The target is a response regulator receiver domain-containing protein from Algoriphagus.

Target sequence: MNALIIDDEVDLCSLLSIQLRSMGVPNEFVNTIREAKVKFRENNYEIIFLDLNLTDGSGFEMLDFIKGYPKNQKVIVISAYDSERKKVIEQGADFFLPKPFTKKKVAEILDSI

Starting minibinder sequence: SMTGDERRELRLFLRITARIFRPSDEPSVRRLADIAEAYLRGELDDDQVRAQFQAGLADARRVYGRLPEAVRRAYEQFEAAVQ

Predicted structure:
Amino acid sequence: MNALIIDDEVDLCSLLSIQLRSMGVPNEFVNTIREAKVKFRENNYEIIFLDLNLTDGSGFEMLDFIKGYPKNQKVIVISAYDSERKKVIEQGADFFLPKPFTKKKVAEILDSI
Amino acid sequence: SMTGDERRELRLFLRITARIFRPSDEPSVRRLADIAEAYLRGELDDDQVRAQFQAGLADARRVYGRLPEAVRRAYEQFEAAVQ
């Protein structure tokens, strides 16, 4: 099981990366949609954490991109706005992770995969 | 005593939560940001910051029900992390 983290907040990427590694989940992070598309094309990730607000575009754009090239991955959308939960699930996200998040909540999501 | 990884994780957590607390209209919540930022700047040691966090959390508890959802989540994580 490996993960890609797509979020422009470096502190959040670093924290989530540490949490995932402590759970035995290897991971990488990128801060832009452009980098995310390169990583996605070149690698197979079982898990993708995706923030909706990215500096070079909308996370909804990236979600559409991922769902247009399914590789048997689970997509966890990260957002500060709970009002976005229904929309992202309708657009194909598998889980919603409200931020700020706890290590416990991340573990709960991973256990359900 | 914390390991190097545990301290790095704590510091990242504090940076994230202080950023959430900083713009709060509630002075007791802004004080939590002040305490976190002082620790991050090296102005407080682990024992000093623990005492200040405990006092700050008690003070902020009084307004907890009025806090926005994201700030309440940050408060709960902060409380758990500093115990």

Every structure and outcome here is a computed prediction, with no experiment to confirm it.

## Variant 1: Glu9→Tyr

The binder's Glu9→Tyr variant shows far poorer predicted binding than the starting design, our incumbent. Glu9 sits in helix 1, against the target's Leu15 and Ile18. Tyrosine might seem a natural partner for those hydrophobic side chains, but the variant cannot be placed reliably on the target, so we have no new contacts to explain the loss.

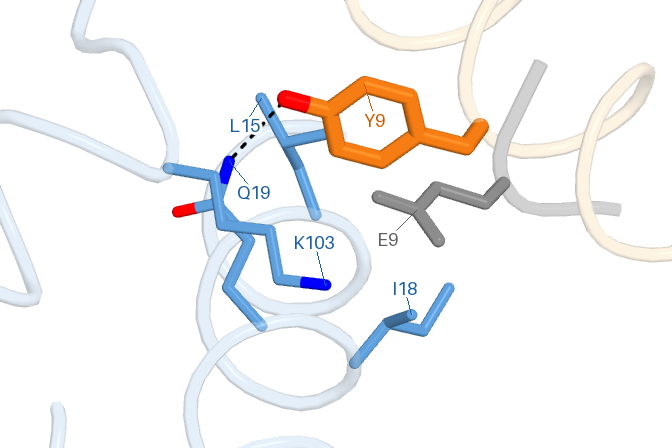
Glu9→Tyr near target Leu15, Ile18, Gln19 and Lys103, with the old side chain gray, the new one orange and target residues blue. Throughout, dashed lines are the polar contacts of just the one model drawn; a bond that most other predictions lack is treated as absent in the text.

## Variant 2: Leu12→Asn

The modelled interaction of the Leu12→Asn variant loses much of its strength against the incumbent. The binder's Leu12, in helix 1, rests against Asp11, Ser14 and Leu15 on a target helix. With asparagine, no dependable binding arrangement emerges, which suggests that a polar amide cannot replace leucine's close hydrophobic fit.

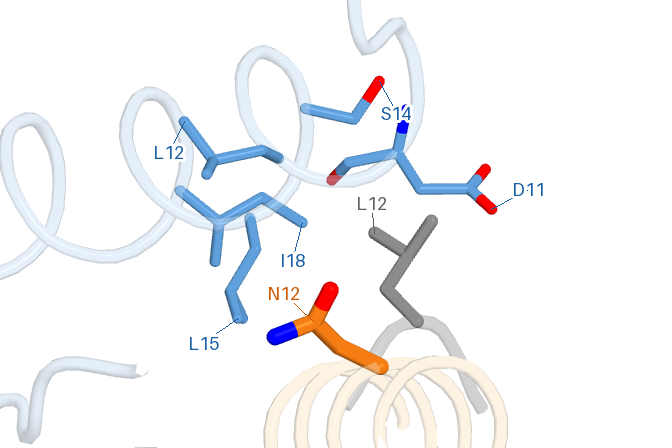
Leu12→Asn, overlaid on the earlier design's pose, with target Asp11, Leu12, Ser14, Leu15 and Ile18.

## Variant 3: Ile16→Asn + Ala70→Asp

Given Ile16→Asn + Ala70→Asp, we expect the variant to fall far short of the incumbent in binding. Ile16, in helix 1, lies against target Asp11, Leu12 and Leu15, while Ala70, in helix 4, grazes target Lys99 and Pro100. The variant's placement is uncertain. Lost hydrophobic packing at position 16 is a plausible cause, but we cannot separate the two mutations.

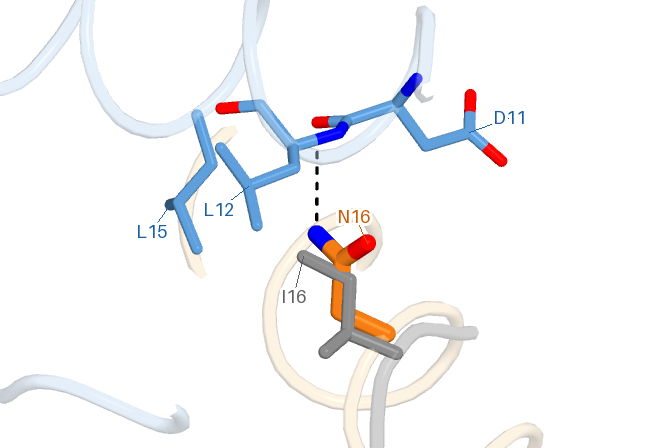
Ile16→Asn beside target Asp11, Leu12 and Leu15.

## Variant 4: Arg73→Asp

For this binder, Arg73→Asp is predicted to hinder binding. From helix 4, arginine hydrogen-bonds to the backbone of target Lys99 and leans on Pro100. Aspartate merely brushes target Ala80 and Asp82, and the binder's Gln77 loses its hydrogen bond to the Pro100 backbone. Binder Glu69 gains bonds to the backbone of target Asp82 and Ser83, apparently too little compensation for losing a long hydrogen-bond donor.

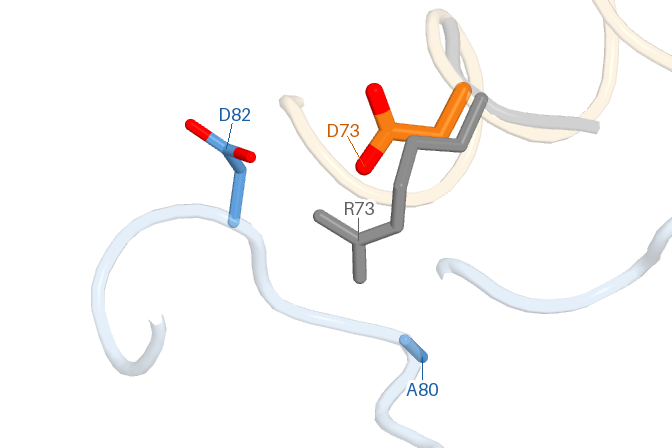
Arg73→Asp, with the old binder overlaid on the new pose, near target Ala80 and Asp82.

## Variant 5: Arg19→Asn

After Arg19→Asn, the binder's predicted affinity is about level with the incumbent's. Arg19, in helix 1, forms salt bridges with the target's Glu9 and Asp11, whereas asparagine makes no lasting contact. Those bridges seem to add little, perhaps because water competes for the charges. We keep the starting design.

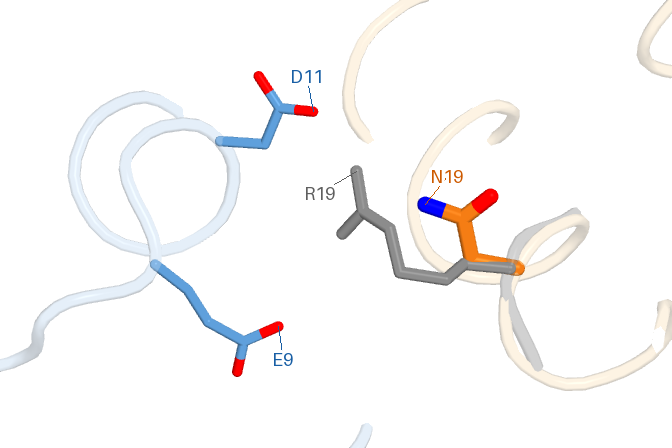
Arg19→Asn with target Glu9 and Asp11.

## Variant 6: Glu9→Lys + Arg19→Gly

The Glu9→Lys + Arg19→Gly variant shows much poorer computed binding and finds no convincing position on the target. Lysine reverses the charge beside target Leu15 and Ile18, while glycine removes Arg19's salt bridges. Since those bridges look dispensable, suspicion falls on lysine, although glycine could also loosen helix 1.

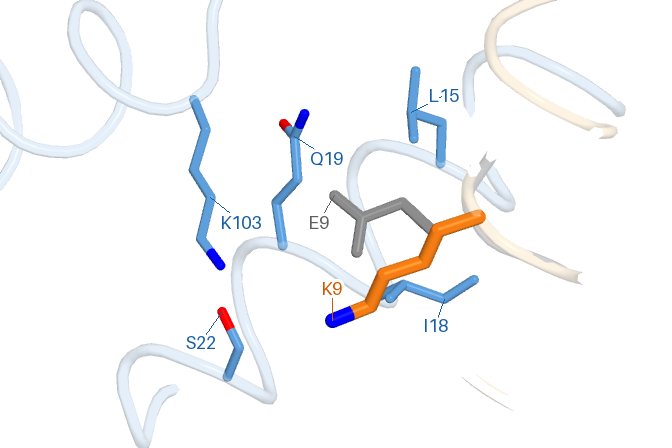
Glu9→Lys, overlaid on the earlier design's pose, with target Leu15, Ile18, Gln19, Ser22 and Lys103.

## Variant 7: Leu12→Phe + Ile16→Val

With Leu12→Phe + Ile16→Val, the predicted interaction is far weaker than the incumbent's. Both original side chains meet target Asp11 and Leu15, and the variant yields no trustworthy complex. The replacements are still hydrophobic, so shape probably matters: phenylalanine may crowd the site, valine may leave a gap, or both.

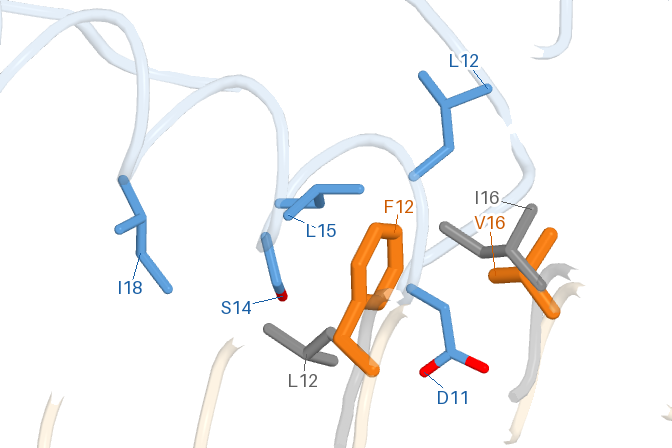
Leu12→Phe + Ile16→Val, overlaid on the earlier design's pose, with target Asp11, Leu12, Ser14, Leu15 and Ile18.

## Variant 8: Glu9→Arg

Given Glu9→Arg, the variant is expected to bind far less well than the incumbent. Here we reverse the charge beside target Leu15 and Ile18 with no other change, and again get no reliable placement. Together with tyrosine and lysine, this suggests that the site prefers glutamate's charge, its size, or both.

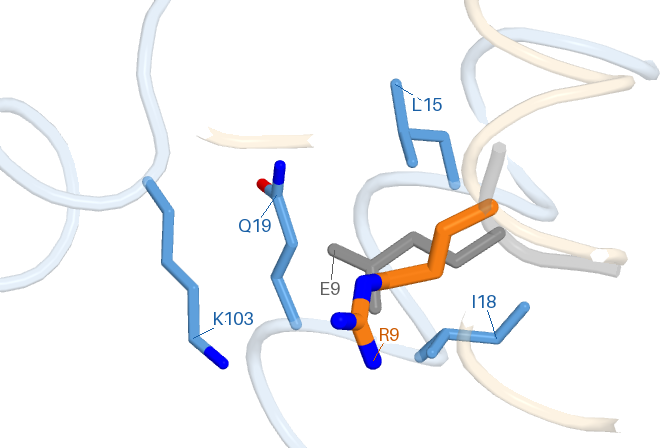
Glu9→Arg, overlaid on the earlier design's pose, with target Leu15, Ile18, Gln19 and Lys103.

## Variant 9: Ala70→Glu

For this binder, Ala70→Glu helps predicted binding, and the variant becomes our incumbent. Alanine skims target Lys99 and Pro100, but glutamate has no consistent partner on the target, and binder Arg8 loses touch with target Ile18. The contacts do not explain the gain.

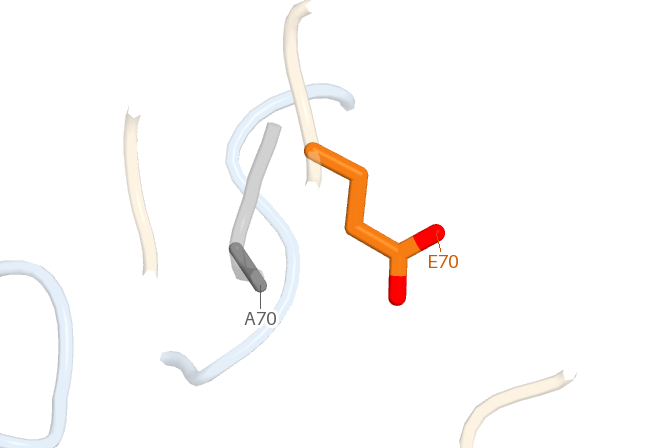
Ala70→Glu, with the old binder overlaid on the new pose and no target residue close enough to draw.

## Variant 10: Phe13→Gln + Ala80→Glu

After Phe13→Gln + Ala80→Glu, the binder shows a large predicted gain in affinity, and we carry both forward. In helix 1, Phe13 lies against target Pro100 and Phe101, whereas glutamine meets target Leu15. In helix 4, Glu80 retains alanine's contact with target Thr102, reaches Lys103 and hydrogen-bonds to the backbone of Lys103 and Lys104. A carboxylate is well suited to accepting bonds from backbone amides.

The whole binder shifts, too. Its Arg73 adds a bond to the backbone of target Ala80 and contact with Pro98, and its Arg8 returns to target Ile18. Binder Ile16, Thr17 and Arg19 let go of target Leu12, Pro100 and Glu9, respectively. The new backbone bonds may drive the gain, but neither mutation can take sole credit.

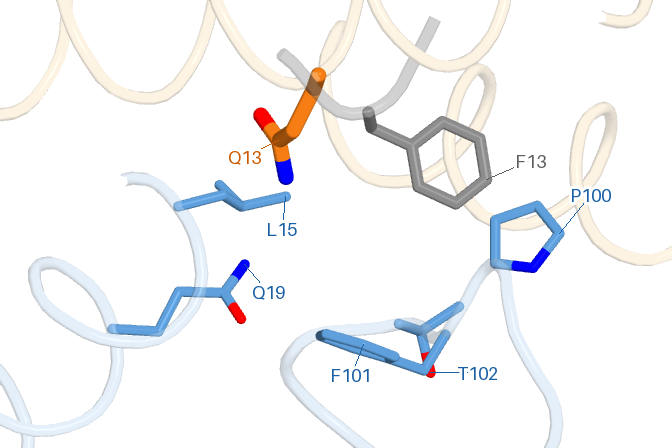
Phe13→Gln among target Leu15, Gln19, Pro100, Phe101 and Thr102.

## Variant 11: Gln13→Tyr + Arg73→Ala

The Gln13→Tyr + Arg73→Ala variant shows far poorer modelled binding than the new incumbent. Tyrosine stays against target Leu15 and adds a hydrogen bond to Gln19. Alanine keeps only target Pro100, giving up arginine's bonds to the Ala80 and Lys99 backbone and its packing against Pro98 and Lys99. That loss is the likelier cause, in line with Arg73→Asp.

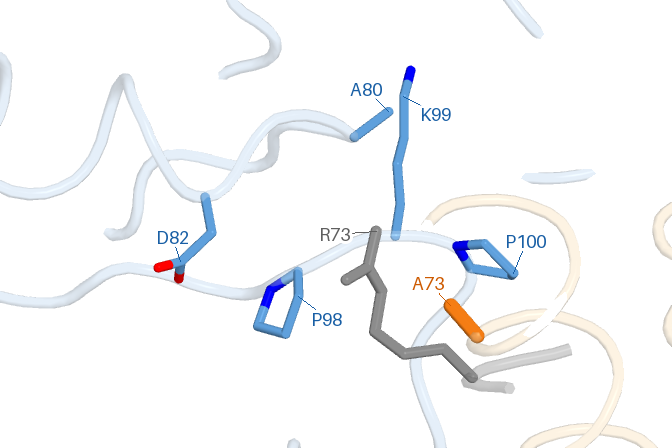
Arg73→Ala with target Ala80, Asp82, Pro98, Lys99 and Pro100.

## Variant 12: Glu9→Asp + Glu76→His

The interaction made by the Glu9→Asp + Glu76→His variant is predicted to weaken sharply. In the incumbent, Glu9 touches target Leu15, hydrogen-bonds to Gln19 and forms a salt bridge with Lys103. Aspartate, one carbon shorter, only grazes Leu15. Position 76, in helix 4, skims target Thr102 either way. Reach at position 9 therefore seems to matter, though histidine may contribute.

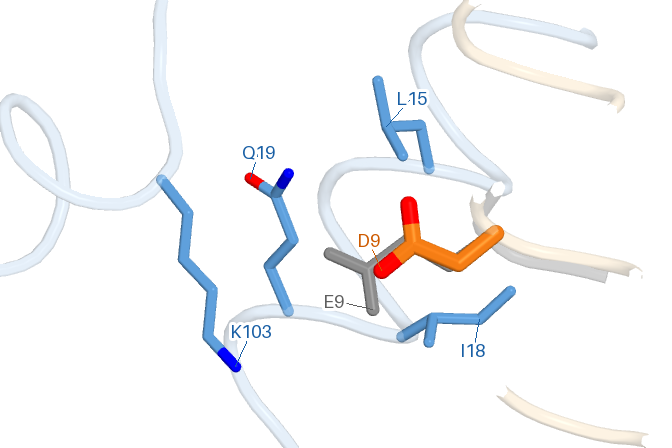
Glu9→Asp with target Leu15, Ile18, Gln19 and Lys103.

## Variant 13: Arg8→Glu

Given Arg8→Glu, we expect binding roughly equal to that of the incumbent, which stays in place. Either side chain reaches from helix 1 to target Ile18. Glutamate removes a positive charge near target Arg21, but any repulsion there appears to cost little.

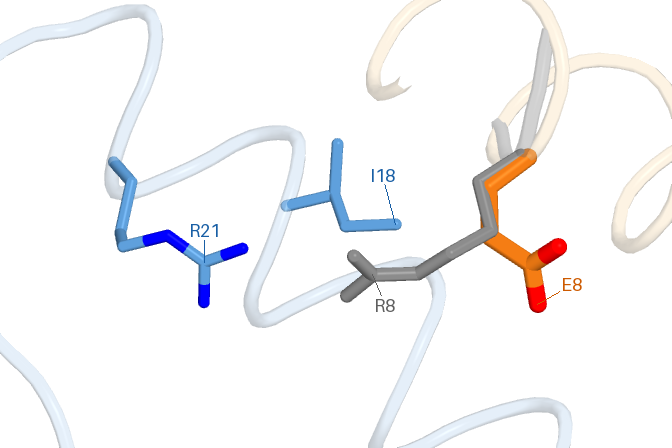
Arg8→Glu beside target Ile18 and Arg21.

## Variant 14: Glu76→Asp + Gln77→Asn

Together, Glu76→Asp + Gln77→Asn greatly hinder predicted binding. Both shorten side chains in helix 4. Position 76 still brushes target Thr102. Asn77 preserves glutamine's hydrogen bond to the backbone of target Phe101 but no longer nestles against that residue. Binder Glu9 also loses its bond to target Gln19, and binder Arg73 its packing against Lys99. Keeping a hydrogen bond may not suffice when the surrounding fit loosens.

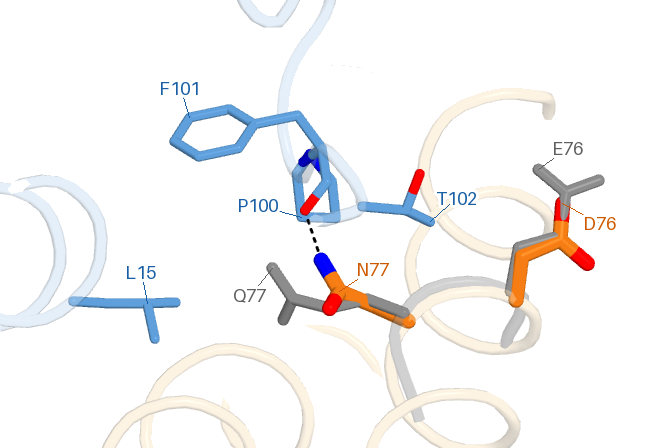
Glu76→Asp + Gln77→Asn with target Leu15, Pro100, Phe101 and Thr102.

## Variant 15: Glu69→Ala

After Glu69→Ala, computed affinity is about on a par with the incumbent's. Neither side chain at this helix 4 position holds a regular contact with the target, which fits the neutral result. We retain glutamate.

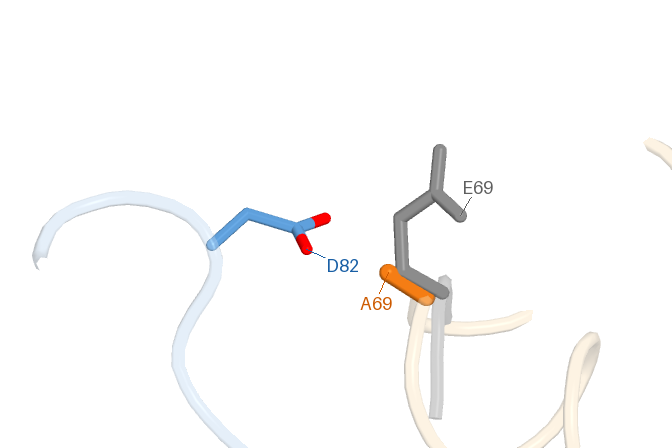
Glu69→Ala near target Asp82.

## Variant 16: Ala74→Phe

The Ala74→Phe variant shows much poorer predicted binding. Like alanine, the ring makes only glancing contact with target Pro100. Its helix 4 neighbour Arg73, however, loses packing against target Lys99 and Pro100, and binder Glu9 loses its bond to target Gln19. Binder Ile16 and Arg19 recover target Leu12 and Glu9, but the added bulk seems to disturb more valuable contacts.

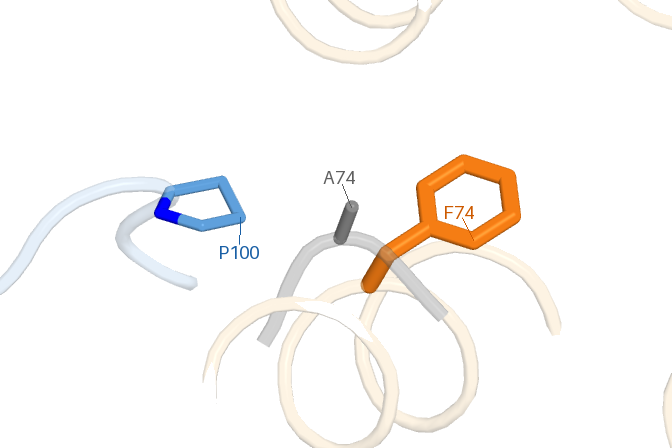
Ala74→Phe beside target Pro100.

## Variant 17: Glu9→Val + Glu76→Tyr

With Glu9→Val + Glu76→Tyr, the modelled interaction loses strength against the incumbent. Valine settles against target Ile18, giving up glutamate's contacts with Leu15, Gln19 and Lys103. Position 76 remains at the fringe of target Thr102. The likely reading is that a hydrophobic contact cannot replace Glu9's polar bonds, although tyrosine's effect is not isolated.

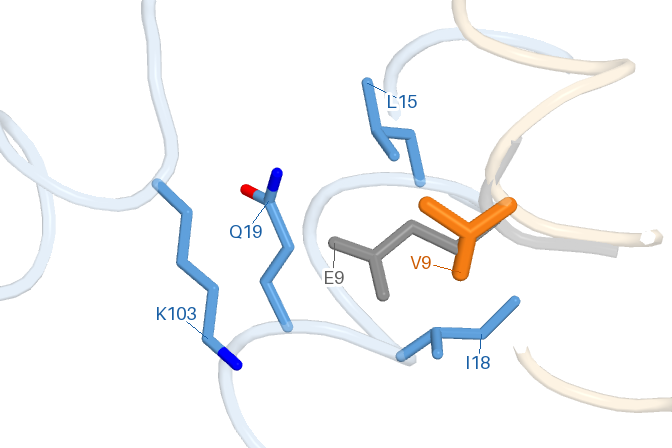
Glu9→Val with target Leu15, Ile18, Gln19 and Lys103.

## Variant 18: Ala81→Val

Given Ala81→Val, the variant is expected to fall short of the incumbent in binding. Neither residue consistently engages the target, so contacts offer no explanation. Valine branches close to the backbone and may suit helix 4 less well than alanine.

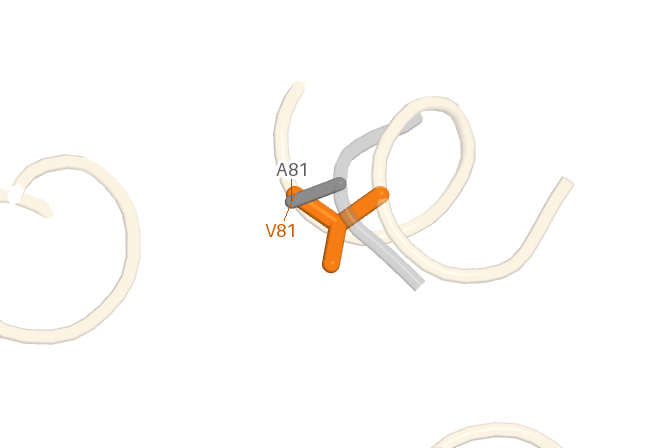
Ala81→Val, with no target residue close enough to draw.

## Variant 19: Phe53→Gly

For this binder, Phe53→Gly is predicted to help binding, and we keep it. Position 53, in helix 3, has no persistent target contact before or after. Binder Arg15 stops packing against target Asp11 but still forms their salt bridge, none of which explains the gain. Replacing a large hydrophobic residue with glycine can destabilize a fold, so we should be wary of generalizing.

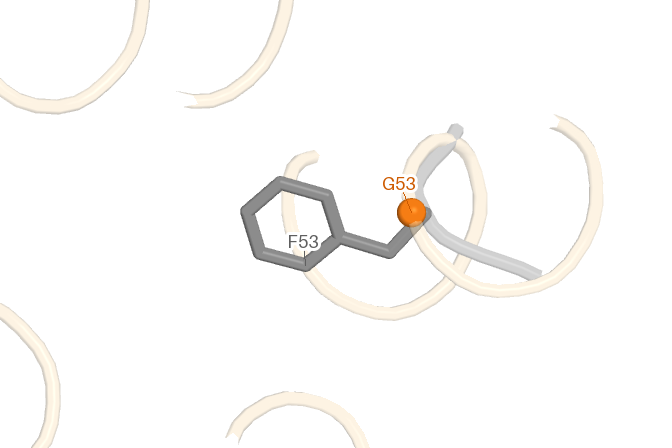
Phe53→Gly, with no target residue near enough to show.

## The overall best design

The best design carries Phe13→Gln + Phe53→Gly + Ala70→Glu + Ala80→Glu. It is predicted to bind far better than the start, with a confidently modelled interface.

Final sequence: SMTGDERRELRLQLRITARIFRPSDEPSVRRLADIAEAYLRGELDDDQVRAQGQAGLADARRVYGRLPEEVRRAYEQFEEAVQ

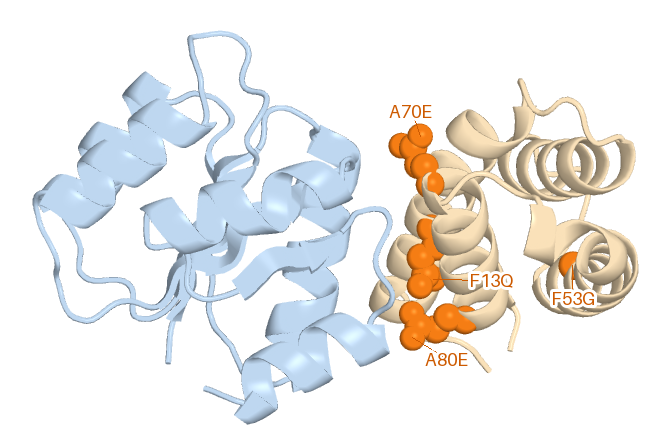
The whole final complex, with the target pale blue, the binder pale orange and side chains that differ from the start as orange spheres.

So what does this target want? Along binder helix 1, the predictions favor leucine at 12 and isoleucine at 16, fitted against the target helix around Asp11 and Leu15. They favor glutamate at 9, apparently for both its charge and its reach to target Gln19 and Lys103. Binder Arg15 and Ile20 also meet target Asp11 and Pro100, respectively, though no variant tests them.

Along helix 4, they favor long polar side chains that bond to the target's backbone while lying against its surface from Pro98 to Lys103: arginine at 73, glutamine at 77 and glutamate at 80, the last paired with glutamine at 13. Glu70 and Gly53 are favored for unclear reasons, while binder positions 8, 19 and 69 tolerate the single mutations tried.

The predictions argue against positive charge at 9, shorter side chains at 9, 73 or 77, polar or reshaped residues at 12 and 16, and added bulk at 74 or 81, though several of these warnings rest on paired mutations.